Interviewer: The target is an alpha/beta hydrolase from Coprococcus eutactus: MQDVILVSIEYPNSYNYDVIRKRDLQTNPDSFLHFIVDNLIPYLEEIYSVNPENMTLTGHSLGGYWAYYALFHNDTIGKNTFTNYYIGSPSMWANTGGKFMSTYEDEYYNRTQTLNANVYVTVGADEDKNFIFSIENFYNDLQGRNYSGLNLTYEKIEGYDHNTVFKPSIKNTLLMFYKKDSE

The starting nanobody, numbered sequentially along its chain, is: QVQLVESGGGLVQAGASLRLSCAASGSISDGYNVILGWYRQAPGKQRELVAAITAKGTNTNYADSVKGRFTISRDRAKNMVYLQMNSLKPEDTAVYYCNFWEQEDGEPHESWGQGTQVTVSS

Here is the predicted structure of the unmutated complex.
């Protein structure tokens, strides 16, 4: 396992968590991506020695919806910062001003048929069956695009639900993207 | 609120075909937040999934007992969901229910039709 810096973004305790989470991840996903790329990453690069060619973005649930948003804006707002994505139990039901994630993906595909990313998508096998189906439907549609440069993997993890699947998923993410080469 | 009305049930002989229709009233988004489906309930048994379809009509899911015999489809312009049932067997006898599943703000909501009886005689 390579050395990894894990960064968790938290809100101040005085914030209404549900309102602020919805603001940043669903209502204004562009502003949150700008914050990460333009403010947070440069700050971390001043403190830590990071590999800019192996940056991973992670999100779970509504954060998974937002992680897809970031994937399809990596070429614009994201400034090609992220190479790897873990997208956990993504809230495909979510939309931004009436735009579902399929609209953002269509817009991306109309710009280019190249998506240079490693994307790992998970869901717990014990989650709501229609929620699972919605995730699988988007994954299958994305797979069917045949983007050049995309390594897309999906796993339905047995024995886990919406609240418990993050732990095994993050372990697999680290093993997948940060394993040591034999050299 | 989406309202659902089934039609097309009836009495048929084994090996015959039937087509069930479900008319939906109200606005249905094409988003990944909506799943439409058919369920059935035989006397003394629990309601079970028969087939499901995405709002766009692009992906489907079937119970093992009906794979290869039943086809779910969606007409988005007419706001209809269909179940084509071929090679019907006596064990397909049940009340068939149209289902609408939608998730908003993390909360799932379901609507059901009144059901339509399908009886398959041996």
């Amino acid at each position: 396992m390579q050395d990894v810096i894990l960064v968790s973004i938290e809100y101040p305790n005085s914030y209404n968590y549900d309102v602020i989470r919805k603001r940043d991840l669903q209502t204004n996903p562009d502003s949150f991506l700008h914050f990460i790329v333009d403010n947070l990453i440069p700050y971390l690069e001043e403190i830590y020695s990071v590999n800019p060619e192996n940056m991973t973005l992670t999100g779970h649930s509504l954060g998974g919806y937002w992680a897809y948003y970031a994937l399809f804006h990596n070429d614009t707002i994201g400034k090609n910062t992220f190479t790897n994505y873990y997208i956990g139990s993504p809230s495909m039901w979510a939309n931004t001003g009436g735009k579902f994630m399929s609209t953002y993906e269509d817009e991306y595909y109309n710009r280019t048929q190249t998506l240079n990313a490693n994307v790992y998508v998970t869901v717990g096998a014990d989650e709501d069956k229609n929620f699972i189906f919605s995730i699988e439907n988007f994954y299958n549609d994305l797979q069917g695009r045949n983007y050049s440069g995309l390594n897309l993997t999906y796993e339905k993890i047995e024995g886990y639900d919406h609240n418990t699947v993050f732990k095994p998923s993050i372990k697999n993410t680290l093993l997948m993207f940060y394993k040591k080469d034999s050299e | 609120q989406v309202q659902l009305v089934e039609s097309g049930g009836g009495l048929v002989q084994a090996g015959a075909s039937l087509r069930l229709s479900c008319a939906a009233s109200g606005s249905i988004s094409d988003g990944y937040n909506v799943i439409l489906g058919w369920y059935r309930q035989a006397p003394g048994k629990q309601r079970e999934l028969v087939a499901a379809i995405t709002a766009k009509g692009t992906n489907t899911n079937y119970a093992d007992s009906v794979k290869g015999r039943f086809t779910i489809s969606r007409d988005r312009a007419k706001n209809m969901v269909y179940l084509q049932m071929n090679s019907l067997k006596p064990e397909d006898t049940a009340v068939y229910y149209c289902n609408f599943w939608e998730q908003e703000d993390g909360e799932p909501h379901e609507s059901w039709g009144q059901g339509t009886q399908v009886t398959v005689s041996s």

How does it sit?

Designer: Every structure and effect here is a computed prediction, with no experiment to confirm it. The binder's CDR1 lies against target residues including M92, W93 and F100. CDR2 covers the target's helical F133 and N137, while CDR3 reaches its W93, N130 and F131. Each variant is compared with the best design so far, the parent sequence.

Interviewer: Binder Q103, in CDR3, rests against target W93. Is the Q103W variant predicted to bind more tightly than the parent?

Designer: No, much less tightly. No reliable pose emerges. Tryptophans can stack, but a second large ring may not fit here.

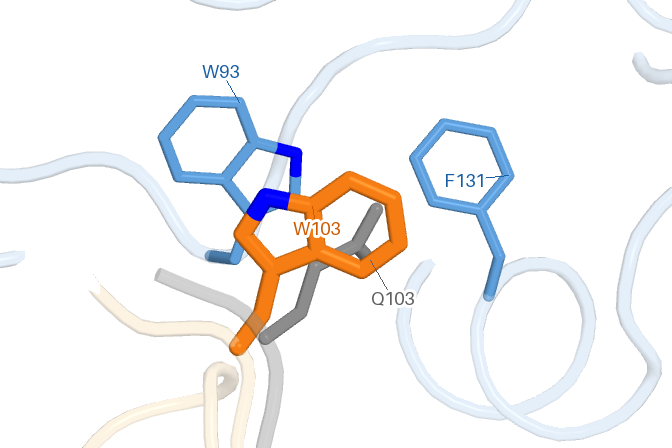
Q103W near target W93 and F131, with the old side chain gray, the new one orange and target residues blue. In every panel, a dashed line is a polar contact in that particular model; the text counts only contacts that most of the models share.

Interviewer: Binder Y32, in CDR1, touches target M92, S102, N137 and F138 and hydrogen-bonds to D141. If I'm deciding whether to order Y32R, does it look better or worse?

Designer: Far worse; predicted binding drops, and the placement becomes uncertain. Arginine could in principle pair with the aspartate, but probably replaces the ring poorly among the nonpolar neighbors.

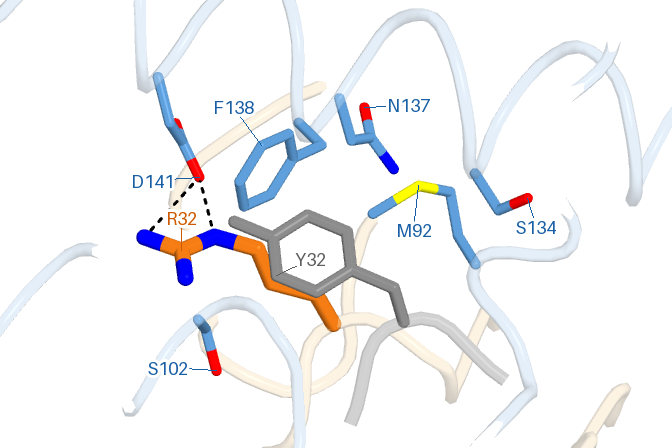
Y32R with target M92, S102, N137, F138 and D141.

Interviewer: Binder T54, in CDR2, lies against target F133 and N137. Is T54Y bad news for binding?

Designer: No, good news: predicted binding rises, and this becomes the parent sequence. Tyrosine keeps both contacts and adds target S134. Binder W101 gains contact and a hydrogen bond with target D128, while binder Y32 trades target S102, N137 and F138 for F100. The benefit may come from this wider resettling.

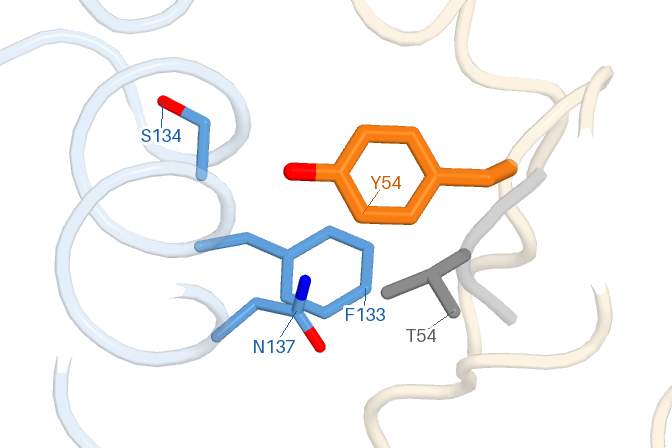
T54Y with target F133, S134 and N137.

Interviewer: That new Y54 touches target F133, S134 and N137. Is Y54N harmful or helpful?

Designer: Neither, the prediction suggests, so tyrosine stays. Asparagine touches only target N137. Hydrogen bonds from binder N59 and W101 disappear, while binder Y32 swaps target F100 for M92, S102 and N137. Those changes may offset each other; a ring at 54 seems dispensable.

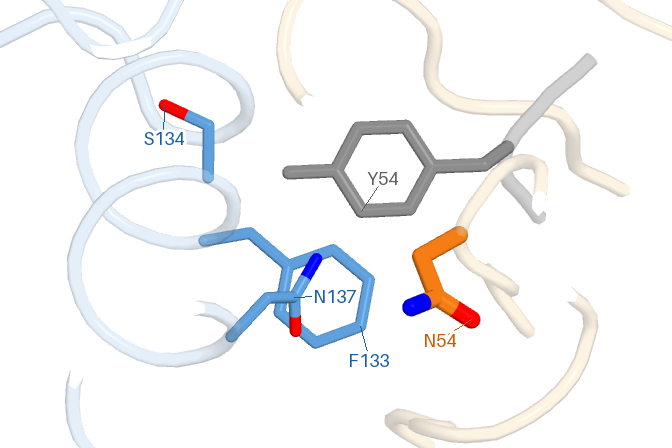
Y54N with target F133, S134 and N137.

Interviewer: Binder G106, in CDR3, has no consistent contact with the target. Might G106P be expected to bind more poorly?

Designer: Yes, much poorer binding is expected, with no dependable pose. Proline restricts the backbone and may block the shape this loop needs.

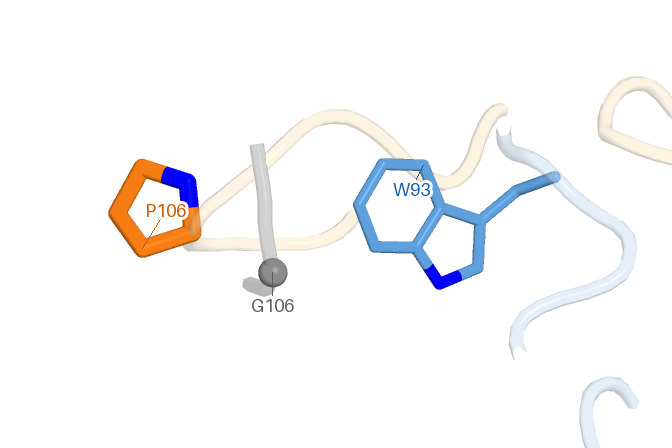
G106P near target W93.

Interviewer: Binder I35, in CDR1, sits against target N130 and F133. Would I35V bind more weakly or more strongly than the parent?

Designer: Much more weakly, by the prediction. Valine touches the same two residues, while binder Y32 shifts from target F100 to S102, F138 and D141. The contacts don't explain such a loss, though being one carbon shorter could loosen the fit.

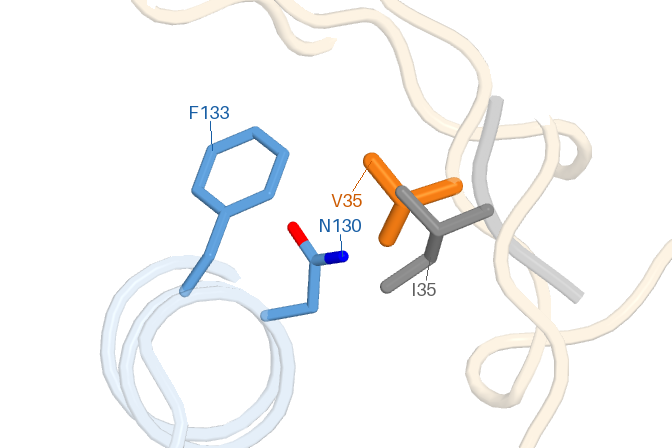
I35V with target N130 and F133.

Interviewer: Binder W101, in CDR3, lies against target D128, N130 and F131 and hydrogen-bonds to D128. Does W101N bind more tightly in the model?

Designer: No, far less tightly, and it finds no convincing position. Asparagine can donate a hydrogen bond, but probably lacks the reach and surface of tryptophan.

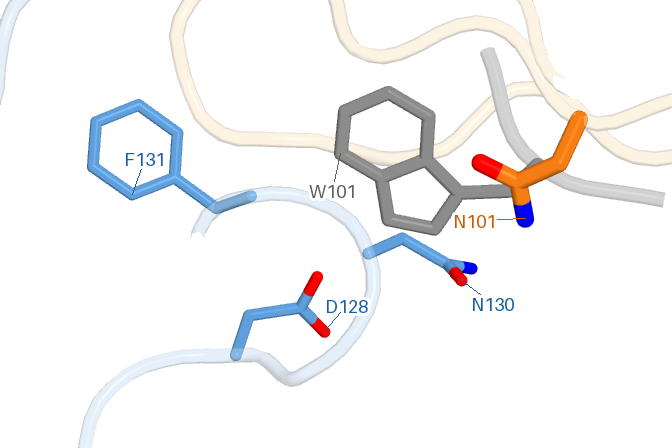
W101N with target D128, N130 and F131.

Interviewer: Suppose I order W101M, replacing the same ring against target D128, N130 and F131. Better or worse?

Designer: Much worse; predicted binding falls, again without a trustworthy pose. Methionine is hydrophobic, but has neither a flat face nor an NH for the aspartate, and either could matter.

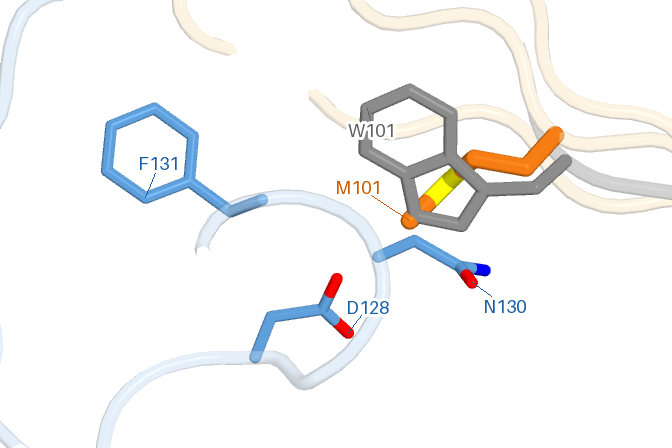
W101M with target D128, N130 and F131.

Interviewer: Binder P108, in CDR3, only grazes target D128. Is P108H bad news?

Designer: Yes, predicted binding suffers. Histidine grazes the same residue, so the contacts offer no explanation. Proline may help hold the loop's shape.

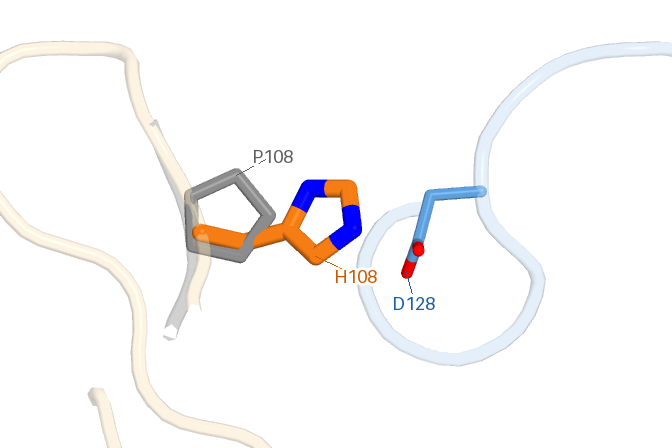
P108H near target D128.

Interviewer: Back to binder I35, against target N130 and F133. Is I35Q harmful or helpful?

Designer: Very harmful, apparently: the predicted complex has no settled arrangement. A polar amide may suit the phenylalanine poorly. Together with valine, this suggests that both shape and hydrophobicity count.

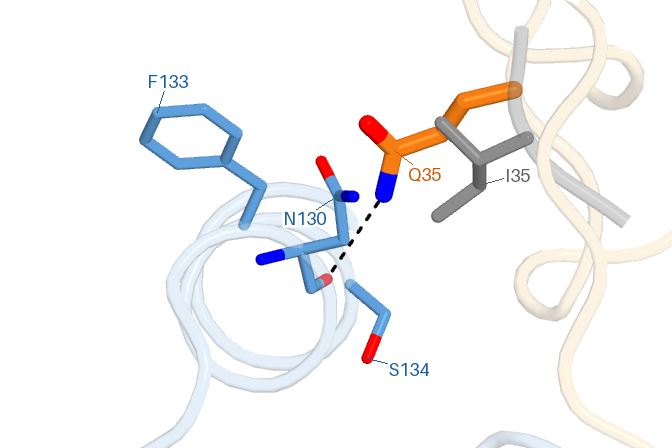
I35Q with target N130, F133 and S134.

Interviewer: Binder G106 still lacks a steady partner. Might G106D be expected to bind more poorly?

Designer: No, it should bind better, and it joins T54Y in the parent sequence. Aspartate forms a salt bridge with target R21. It probably adds a favorable charge pair without constraining the backbone as proline does.

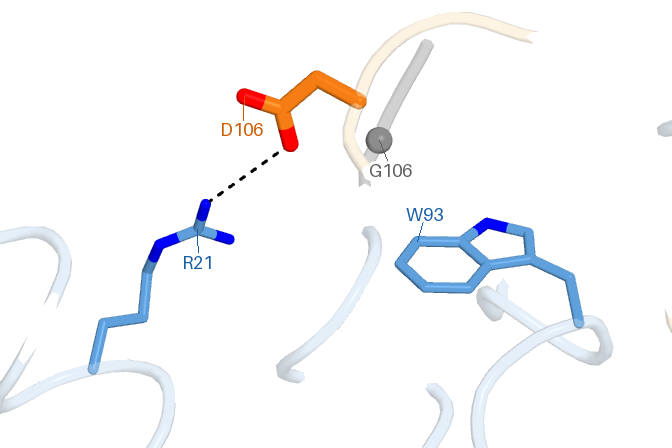
G106D with target R21 and W93.

Interviewer: Binder N33, in CDR1, nestles against target W93 and F100. Would N33H bind more weakly or more strongly?

Designer: Much more weakly, the model suggests, and its pose is unreliable. Histidine's ring may be too bulky beside those two aromatics.

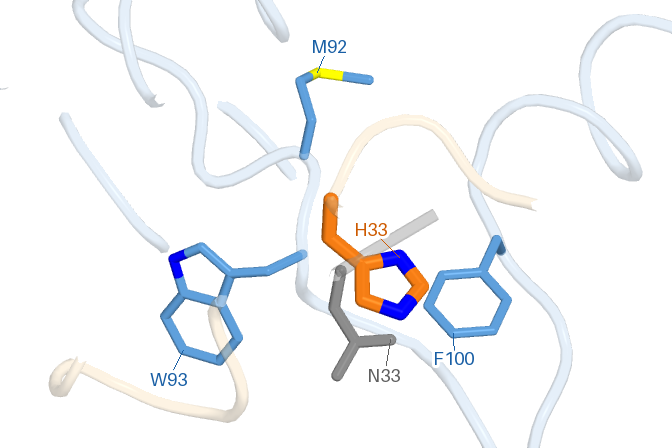
N33H with target M92, W93 and F100.

Interviewer: Binder W101 still meets target D128, N130 and F131. Is W101L predicted to bind more tightly than the parent?

Designer: No, far less tightly, with no credible placement. Like asparagine and methionine, leucine probably cannot supply tryptophan's combination of broad surface and hydrogen bonding.

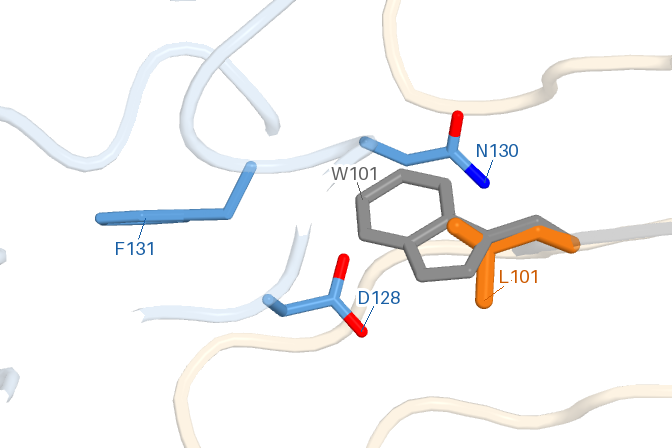
W101L laid onto the parent's pose, with target D128, N130 and F131.

Interviewer: Binder A52, in CDR2, touches target F133. If I order A52R, should I expect better or worse?

Designer: Better; predicted binding improves, and the substitution is carried forward. Arginine keeps that contact and hydrogen-bonds to target N130 and the backbone of K129. Binder Y32 also regains target S102. Arginine's long stem likely lets it lie along the ring while its tip reaches polar partners.

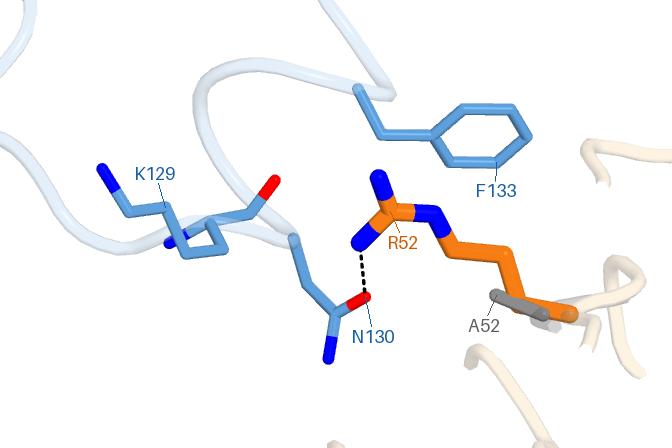
A52R with target K129, N130 and F133.

Interviewer: Binder N33 still rests on target W93 and F100. Is N33K bad news?

Designer: Yes, predicted binding suffers badly. Lysine keeps target W93 but loses F100, and binder Y54 loses target N137. As with histidine, a larger side chain seems to fit poorly.

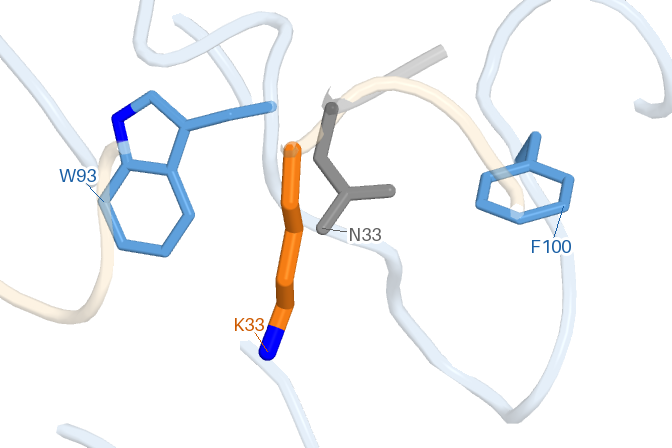
N33K with target W93 and F100.

Interviewer: Which design comes out best overall?

Designer: The one carrying A52R, T54Y and G106D. It has a confidently modelled interface and is predicted to bind far better than the start: QVQLVESGGGLVQAGASLRLSCAASGSISDGYNVILGWYRQAPGKQRELVARIYAKGTNTNYADSVKGRFTISRDRAKNMVYLQMNSLKPEDTAVYYCNFWEQEDDEPHESWGQGTQVTVSS

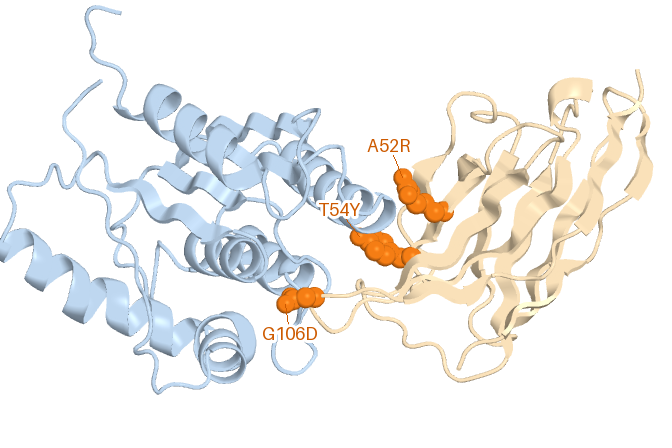
The final complex, with the target pale blue, the binder pale orange and side chains differing from the start as orange spheres.

Interviewer: So what does this target want from a binder?

Designer: The predictions favor a close fit to its aromatic residues, supported by polar contacts. On the binder, that means tyrosine at 32 against target F100 and S102, compact asparagine at 33 against W93 and F100, and isoleucine at 35 against N130 and F133. They also favor tryptophan at 101 across target D128, N130 and F131, and glutamine at 103 beside W93.

Predicted binding benefits from arginine at 52, reaching target N130 and the K129 backbone, and aspartate at 106, pairing with R21. Position 54 does about equally well with tyrosine or asparagine. The predictions argue against enlarging 33 or 103, shrinking 35 or 101, making 35 polar, putting arginine at 32, introducing proline at 106, or replacing the proline at 108 with histidine.